# Substitutions in an antibody Fv against a bacterial MazG domain protein

The target is a bacterial NTP pyrophosphohydrolase MazG putative catalytic core domain-containing protein.

Target sequence: MSNIYEDAVEKFGKDHQLLVTAEELSEAAVKIIQLVNRKRDVEDELIEELADCIIMLRQCKVIYGAELDAAVDRKLKKVAGHVYGS

Starting Fv, with its heavy chain (HC) and light chain (LC) each numbered sequentially: VH: QVQLVQSGAEVKKPGASVKVSCKASGYDDDSLDINWVRQAPGQGLEWMGWIFPSIGIANYAQKVQGRVTMTADTSTSTAYMDLRSLRSDDTAVYYCARLTGVEDDGYFLVLGVWGQGTTVTVSS VL: DIVMTQTPLSLSVTPGQPASISCKSSQSVVNKKGYNFLYWYLQKPGQPPQLLIYEASKRFSGVPDRFSGSGSGTDFTLKISRVEAEDVGIYYCMQGYEEPETFGQGTKVEIK

In silico complex, binder last:
Amino acid sequence: MSNIYEDAVEKFGKDHQLLVTAEELSEAAVKIIQLVNRKRDVEDELIEELADCIIMLRQCKVIYGAELDAAVDRKLKKVAGHVYGS
Amino acid sequence: QVQLVQSGAEVKKPGASVKVSCKASGYDDDSLDINWVRQAPGQGLEWMGWIFPSIGIANYAQKVQGRVTMTADTSTSTAYMDLRSLRSDDTAVYYCARLTGVEDDGYFLVLGVWGQGTTVTVSS
Amino acid sequence: DIVMTQTPLSLSVTPGQPASISCKSSQSVVNKKGYNFLYWYLQKPGQPPQLLIYEASKRFSGVPDRFSGSGSGTDFTLKISRVEAEDVGIYYCMQGYEEPETFGQGTKVEIK
Repeated sequence: MSNIYEDAVEKFGKDHQLLVTAEELSEAAVKIIQLVNRKRDVEDELIEELADCIIMLRQCKVIYGAELDAAVDRKLKKVAGHVYGS
Repeated sequence: QVQLVQSGAEVKKPGASVKVSCKASGYDDDSLDINWVRQAPGQGLEWMGWIFPSIGIANYAQKVQGRVTMTADTSTSTAYMDLRSLRSDDTAVYYCARLTGVEDDGYFLVLGVWGQGTTVTVSS
Repeated sequence: DIVMTQTPLSLSVTPGQPASISCKSSQSVVNKKGYNFLYWYLQKPGQPPQLLIYEASKRFSGVPDRFSGSGSGTDFTLKISRVEAEDVGIYYCMQGYEEPETFGQGTKVEIK
């Protein structure tokens, strides 16, 4: 019936999960900068943070639904233009 | 060449705050970290953290966590370090230092450019 | 935190003679790709630190070839083959392997 992402949003609430999403995105950003600019051995930690980000973004999909899906589709067309076109 | 020019010396009382600026002149790349390092009188160097100016994300040493805020204004190529709730043991010269590439080395970024230092004196 | 220990803490050298400074880290500063995140800085009187050596043994741009670094893992050495008057100051090793990045206590080099 419902999935884990729907259940989490209902249990904890939209605003709480959006703030958790902000925290996870910020933690992943620090790890990326440490990895790329500072060459830290943080790839395992980055994978953990990215997993947390993916989990939270799937909850954002629950919150915003088809509107988020449509925005992703529009953005993918733009990305395809940059990757394959001129 | 990039040069880093810091704001002038500050004298503060315990409990006050200080904001040190670090302005890059010449070519500046806001995707290269600005680090802050301090040196108490007669003592060695202590790393305080860095800021990634492009998106304003910073990471701080645990010792100063909660009292420091590092920011950047990419439109003026200026980084700032704001240290609050000053104590006498915060008396130091504060340096900014920028990551730079190394010629013929595609892997390492190094702290190759340093500001002149800003003396902060905290006394009653 | 990784503790960086320098010896000696003070060194008095006759001009033209060699000098050697040791730096030992409390744990390895080698990343998974085998690079040593060990740096040497010189702080001349009244000046900010300036980078001399990165990756344990590579000279930074403009550093004279009388400066050389060696070592790996936890034991590192900076050598000055012929000390000149302009080499006076405090030498620091630093690890960039993990945060917080940490410096040794410094070695003051003077001319006799």

None of these antibodies has been made or assayed, so every structure and every effect on binding is a prediction.

## The light chain beside target Lys39

Step 1 changes LC phenylalanine 37 to leucine. In the starting design, this CDR-L1 ring rests against target Lys39. The substitution is predicted to stabilize the complex and is carried forward.

Leucine only grazes target Arg38 and Lys39, but its surroundings rearrange. HC Leu99 now meets Arg38, HC Phe108 meets Lys39, and LC Asn31 hydrogen bonds to the Lys39 backbone. Meanwhile, Arg38 gives up a salt bridge to HC Asp33, a hydrogen bond to HC Asn35 and packing with HC Trp50. The smaller side chain probably lets this stretch of the target settle closer to CDR-H3.

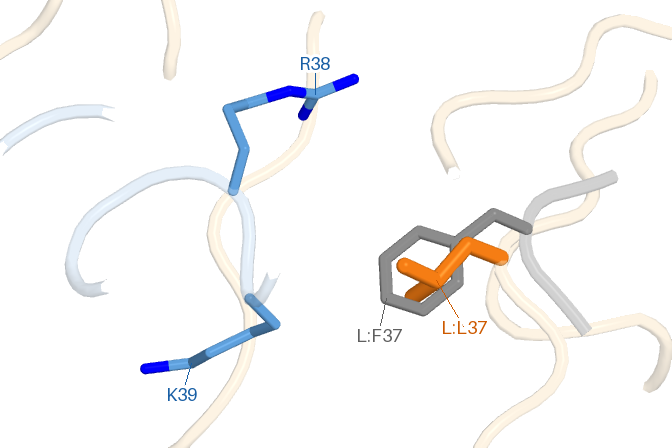
LC phenylalanine 37 (gray) to leucine (orange), with target Arg38 and Lys39 in blue. Only one of the repeated predictions is pictured each time, with dashes for its possible hydrogen bonds; a bond that most other predictions lack is treated as absent in the text.

## The heavy chain along the target helix

Step 2 converts HC phenylalanine 52 to leucine in CDR-H2, where the ring lies on target Ile33. The calculation disfavors the change, and phenylalanine stays. Leucine still reaches Ile33, and LC Leu37 gains packing with target Lys39, but the backbone hydrogen bond from HC Ser31 to target Asn37 disappears, as does packing between LC Glu101 and target Arg40. The broad ring may help hold the helix in position for neighboring contacts.

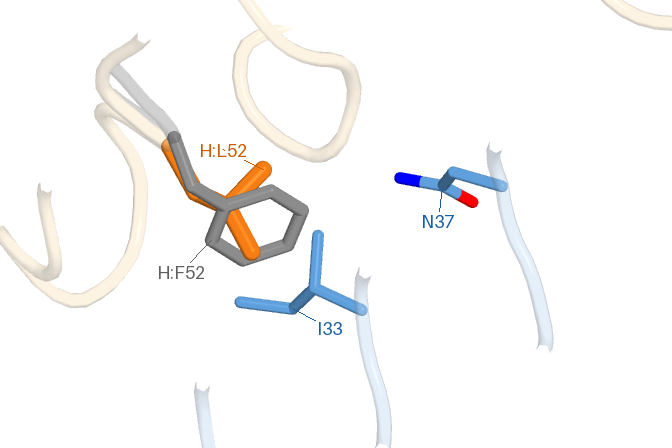
HC phenylalanine 52 to leucine, beside target Ile33 and Asn37.

In step 3, the substitution is HC serine 31 to arginine. This CDR-H1 residue hydrogen bonds to target Asn37 through its backbone. Arginine is favored by the calculation and joins LC Leu37 in the best design so far. The backbone bond persists and nothing new forms, so direct contacts do not explain the gain. A longer-range electrostatic effect is one possibility.

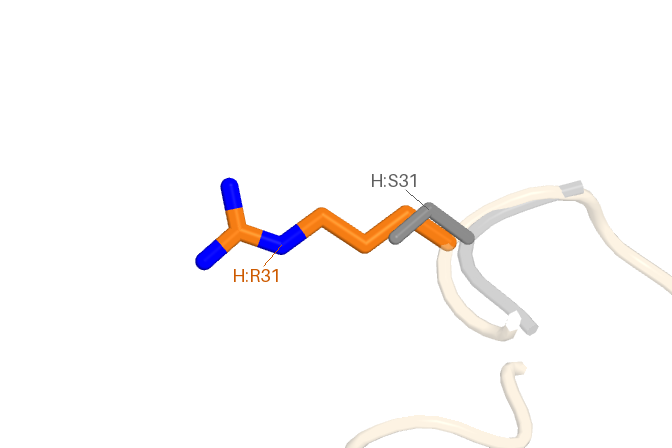
HC serine 31 to arginine, with no target residue near enough to draw.

Step 4 tries HC phenylalanine 52 to leucine with HC Arg31 now present, again replacing the ring that covers target Ile33. This is predicted to destabilize the complex and is not kept. Although leucine maintains contact with Ile33, target Asn37 loses its hydrogen bonds to the HC Arg31 backbone and to HC Asp33. A hydrophobic replacement can apparently preserve its own contact while disturbing polar ones a helical turn away.

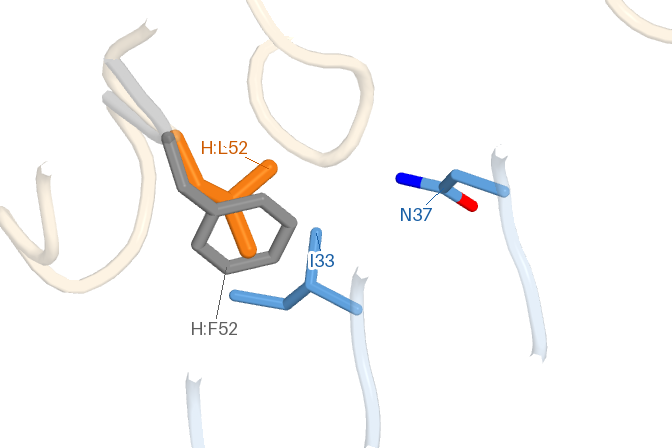
HC phenylalanine 52 to leucine, shown with target Ile33 and Asn37.

Step 5 shortens HC isoleucine 57 to valine. In the best design so far, this CDR-H2 side chain only brushes target Ser26, Ala29 and Val30. Predicted stability is essentially unchanged, so isoleucine remains. Valine settles against target Ile33, suggesting that either branched hydrophobic residue serves about equally well here.

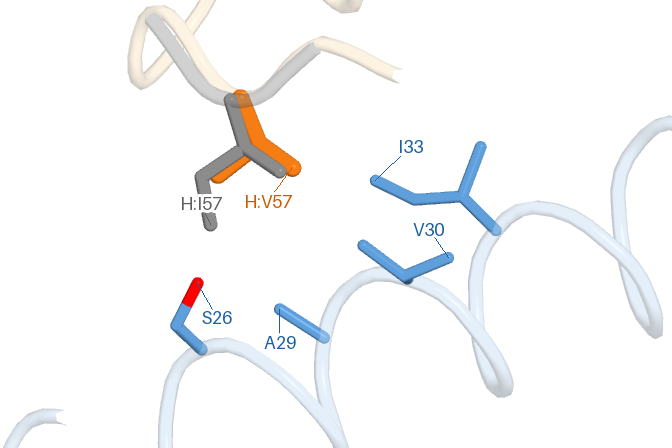
HC isoleucine 57 to valine, near target Ser26, Ala29, Val30 and Ile33.

## Around the end of the helix

Step 6 takes LC glutamate 99 to tryptophan in CDR-L3. The glutamate hydrogen bonds to target Gln34 and lies along target Arg40, forming a salt bridge with it. The calculation strongly disfavors the substitution, which is discarded.

Tryptophan makes only glancing contact with Arg40, which also loses its packing with LC Glu101. Target Arg38 leaves HC Leu99 and returns to HC Asp33, Asn35 and Trp50. The likely problem is that a bulky, neutral indole cannot replace a carboxylate that both accepts a hydrogen bond and balances a positive charge.

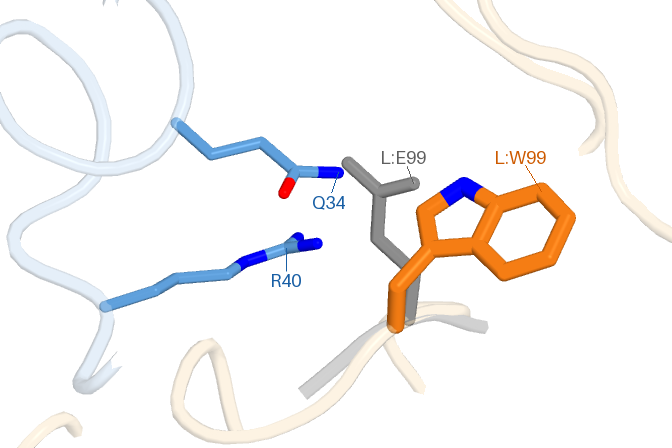
LC glutamate 99 to tryptophan, with target Gln34 and Arg40.

Step 7 enlarges HC leucine 99 to tryptophan in CDR-H3, where leucine fits against target Asn37 and Arg38. A large destabilization is predicted, and leucine is retained. Tryptophan packs with Arg38 but no longer with Asn37, and Arg38 gains salt bridges to HC Asp33 and LC Glu99. Farther along, target Lys39 loses HC Phe108 and LC Asn31 as partners, and target Asp41 loses a hydrogen bond to LC Tyr97. The added bulk probably displaces the target loop.

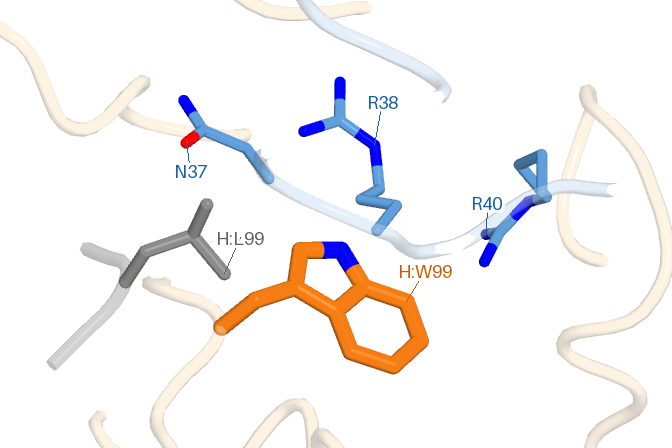
HC leucine 99 to tryptophan, among target Asn37, Arg38 and Arg40.

Step 8 changes HC phenylalanine 52 to serine, putting a small polar group where the ring meets target Ile33. Serine is disfavored by the calculation and dropped. It hardly reaches Ile33, and although HC Ile55 now packs there, the HC Arg31 backbone loses its bond to target Asn37. As with leucine, substitute packing seems unable to seat the helix as the ring does.

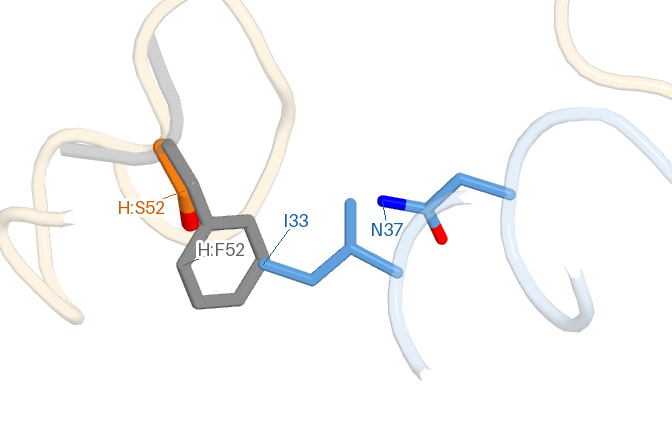
HC phenylalanine 52 to serine, beside target Ile33 and Asn37.

Step 9 revisits the side chain lying against target Asn37 and Arg38, changing HC leucine 99 to tyrosine. The complex is predicted to be much less stable, so leucine stays. Tyrosine keeps only the Arg38 contact, Arg38 resumes its interactions with HC Asp33, Asn35 and Trp50, and LC Glu101 loses packing with target Arg40. Together with tryptophan, this suggests a space poorly shaped for large aromatic rings.

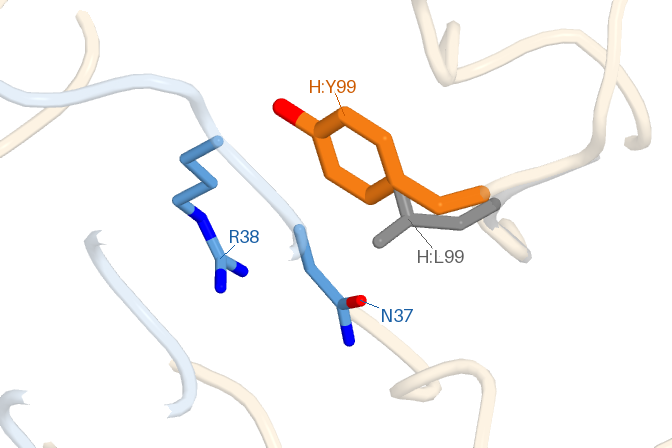
HC leucine 99 to tyrosine, with target Asn37 and Arg38.

In step 10, HC arginine 31 to phenylalanine alters a residue whose contact with target Asn37 is a backbone hydrogen bond. The calculation disfavors phenylalanine, leaving arginine in place. That bond survives, so the contacts again offer no explanation. A side chain that faces solvent may simply be better charged than hydrophobic.

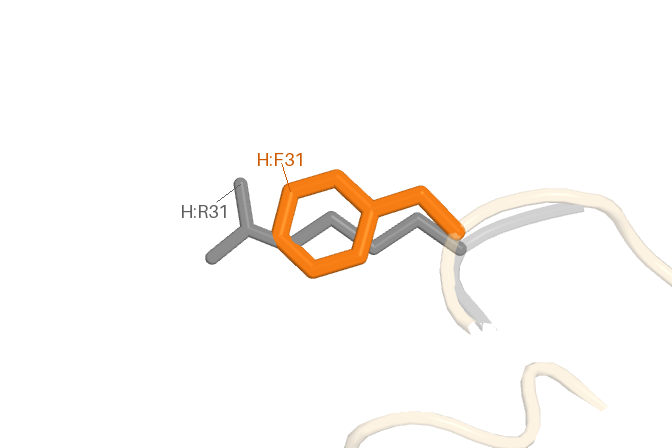
HC arginine 31 to phenylalanine, with no target residue close enough to show.

## From target Arg38 to Asp41

Step 11 shortens LC glutamate 101 to aspartate in CDR-L3. The glutamate forms salt bridges with target Arg38 and Arg40 and also packs against the latter. This substitution is predicted to stabilize the complex, and the best design so far now carries LC Leu37, HC Arg31 and LC Asp101.

Aspartate keeps the salt bridges without the packing. LC Tyr97 gains a backbone-to-backbone hydrogen bond with target Asp41, while LC Lys32 stops packing against that residue. Holding the same charge on a shorter side chain may draw the target loop closer to CDR-L3.

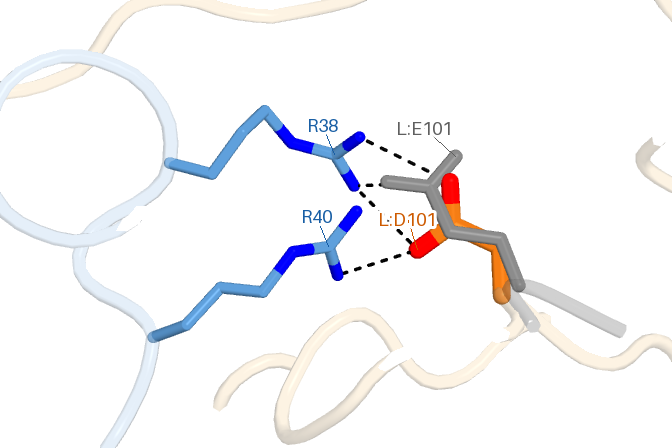
LC glutamate 101 to aspartate, with target Arg38 and Arg40.

Step 12 converts HC leucine 111 to aspartate, at a CDR-H3 position that only skims target Arg38. The change is strongly disfavored by the calculation and is set aside. Aspartate finds no lasting partner on the target. HC Leu99 separates from target Asn37 and Arg38, HC Asn59 separates from target Val30, and Arg38 shifts back to HC Asp33, Asn35 and Trp50. Leucine probably supports the shape of CDR-H3, in a place where an unpaired charge is costly.

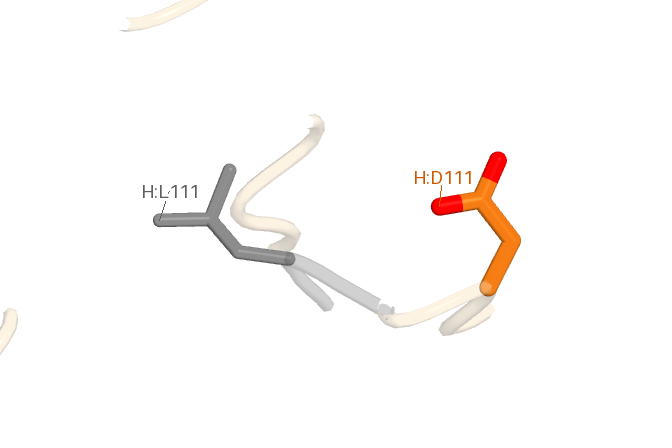
HC leucine 111 to aspartate, with the earlier binder overlaid on the new pose and no target residue near enough to draw.

Step 13 changes HC tyrosine 107 to threonine, also in CDR-H3. The tyrosine leans on target Lys39 and hydrogen bonds to it through its own backbone. The calculation has no clear preference, and tyrosine is kept. Threonine preserves the backbone bond but loses the packing, and the LC Lys32 backbone releases target Asp41. The main chain at position 107 therefore seems to matter more than the ring.

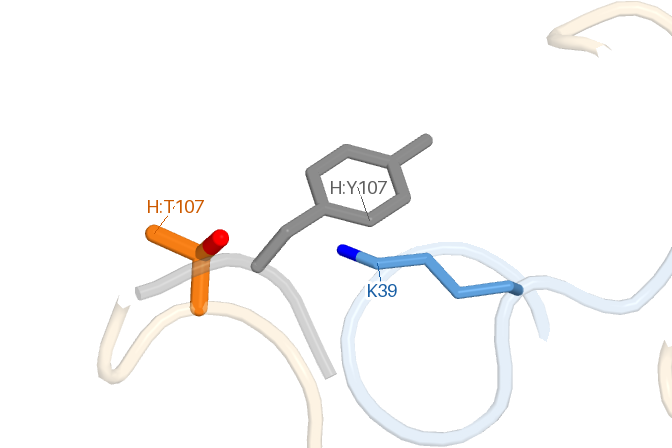
HC tyrosine 107 to threonine, beside target Lys39.

Step 14, LC tyrosine 97 to phenylalanine, removes a hydroxyl from CDR-L3. The tyrosine engages target Asp41 through packing, a side-chain hydrogen bond and a bond between their backbones. The predicted effect is neutral, so tyrosine remains. Phenylalanine loses only the side-chain bond, which may be worth little because water can satisfy the same groups.

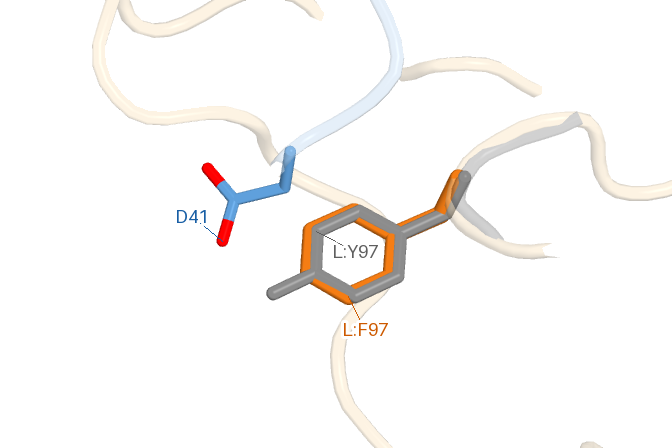
LC tyrosine 97 to phenylalanine, beside target Asp41.

## Rings facing target Ile33 and Asp41

Step 15 introduces HC phenylalanine 52 to leucine into the design containing LC Asp101, where the ring still sits on target Ile33. It is predicted to destabilize the complex greatly and is not adopted. Leucine contacts Ile33, now joined by HC Ile57, yet the bond from the HC Arg31 backbone to target Asn37 breaks again. This supports a positioning role for the ring, although the contacts do not show why the penalty is larger here.

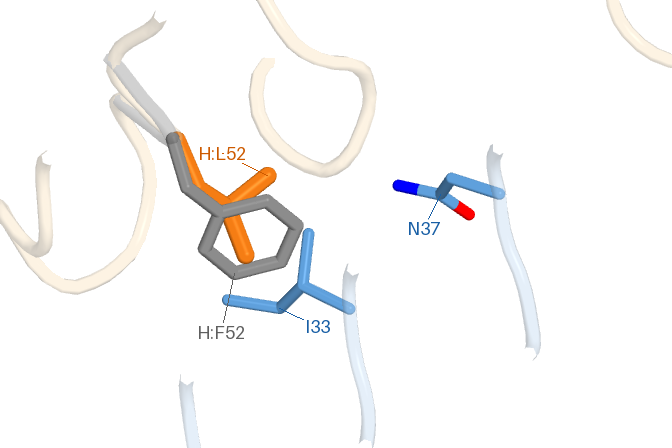
HC phenylalanine 52 to leucine, next to target Ile33 and Asn37.

Step 16 takes LC tyrosine 97 to proline, replacing a residue that packs against target Asp41 and bonds to it through side chain and backbone. Computed stability hardly moves, and the best design so far is unchanged. Proline retains only the backbone bond, presumably through its carbonyl, since it has no amide hydrogen. LC Lys32 also loses its backbone bond to Asp41. As with phenylalanine, the result suggests that this position works mainly through its main chain.

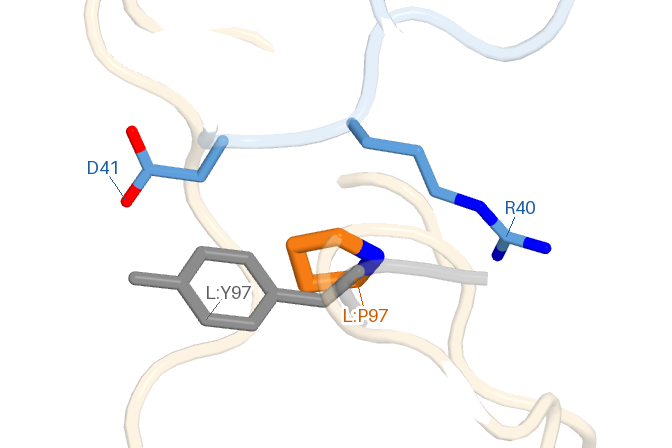
LC tyrosine 97 to proline, with target Arg40 and Asp41.

## The interface as a whole

The best design overall comes from step 11 and combines LC phenylalanine 37 to leucine, HC serine 31 to arginine and LC glutamate 101 to aspartate. The calculation strongly favors it over the starting design, and its interface is predicted with confidence.

Final sequence: VH: QVQLVQSGAEVKKPGASVKVSCKASGYDDDRLDINWVRQAPGQGLEWMGWIFPSIGIANYAQKVQGRVTMTADTSTSTAYMDLRSLRSDDTAVYYCARLTGVEDDGYFLVLGVWGQGTTVTVSS VL: DIVMTQTPLSLSVTPGQPASISCKSSQSVVNKKGYNLLYWYLQKPGQPPQLLIYEASKRFSGVPDRFSGSGSGTDFTLKISRVEAEDVGIYYCMQGYEEPDTFGQGTKVEIK

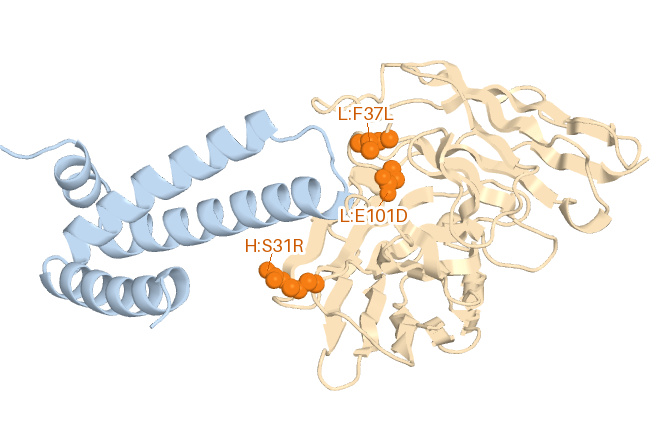
The whole final complex, with the target pale blue, the binder pale orange and the side chains that differ from the start as orange spheres.

Along the target helix, the predictions favor a binder that covers Val30 and Ile33, here with HC Trp50, Phe52 and Asn59, while HC Arg31 and Asp33 hydrogen bond to target Asn37. Phenylalanine is preferred over leucine or serine at HC 52. Arginine is the best residue tried at HC 31, for reasons the contacts leave open.

Around target Arg38, Lys39 and Arg40, the predictions favor compact hydrophobic packing beside well-placed negative charges: leucine at HC 99 and LC 37, glutamate at LC 99 and the shorter aspartate at LC 101. HC 107 and LC 97 tolerate the replacements tried, which keep their backbone bonds to the target loop, and HC 57 accepts valine.

The changes to avoid, according to these predictions, are large aromatics at position 99 of either chain, loss of the ring at HC 52 and an acidic residue in place of HC Leu111. A new salt bridge is not sufficient evidence of improvement, since the one between HC Asp33 and target Arg38 reappears only in strongly disfavored designs. The favored arrangement keeps Arg38 against HC Leu99 and paired with LC Asp101.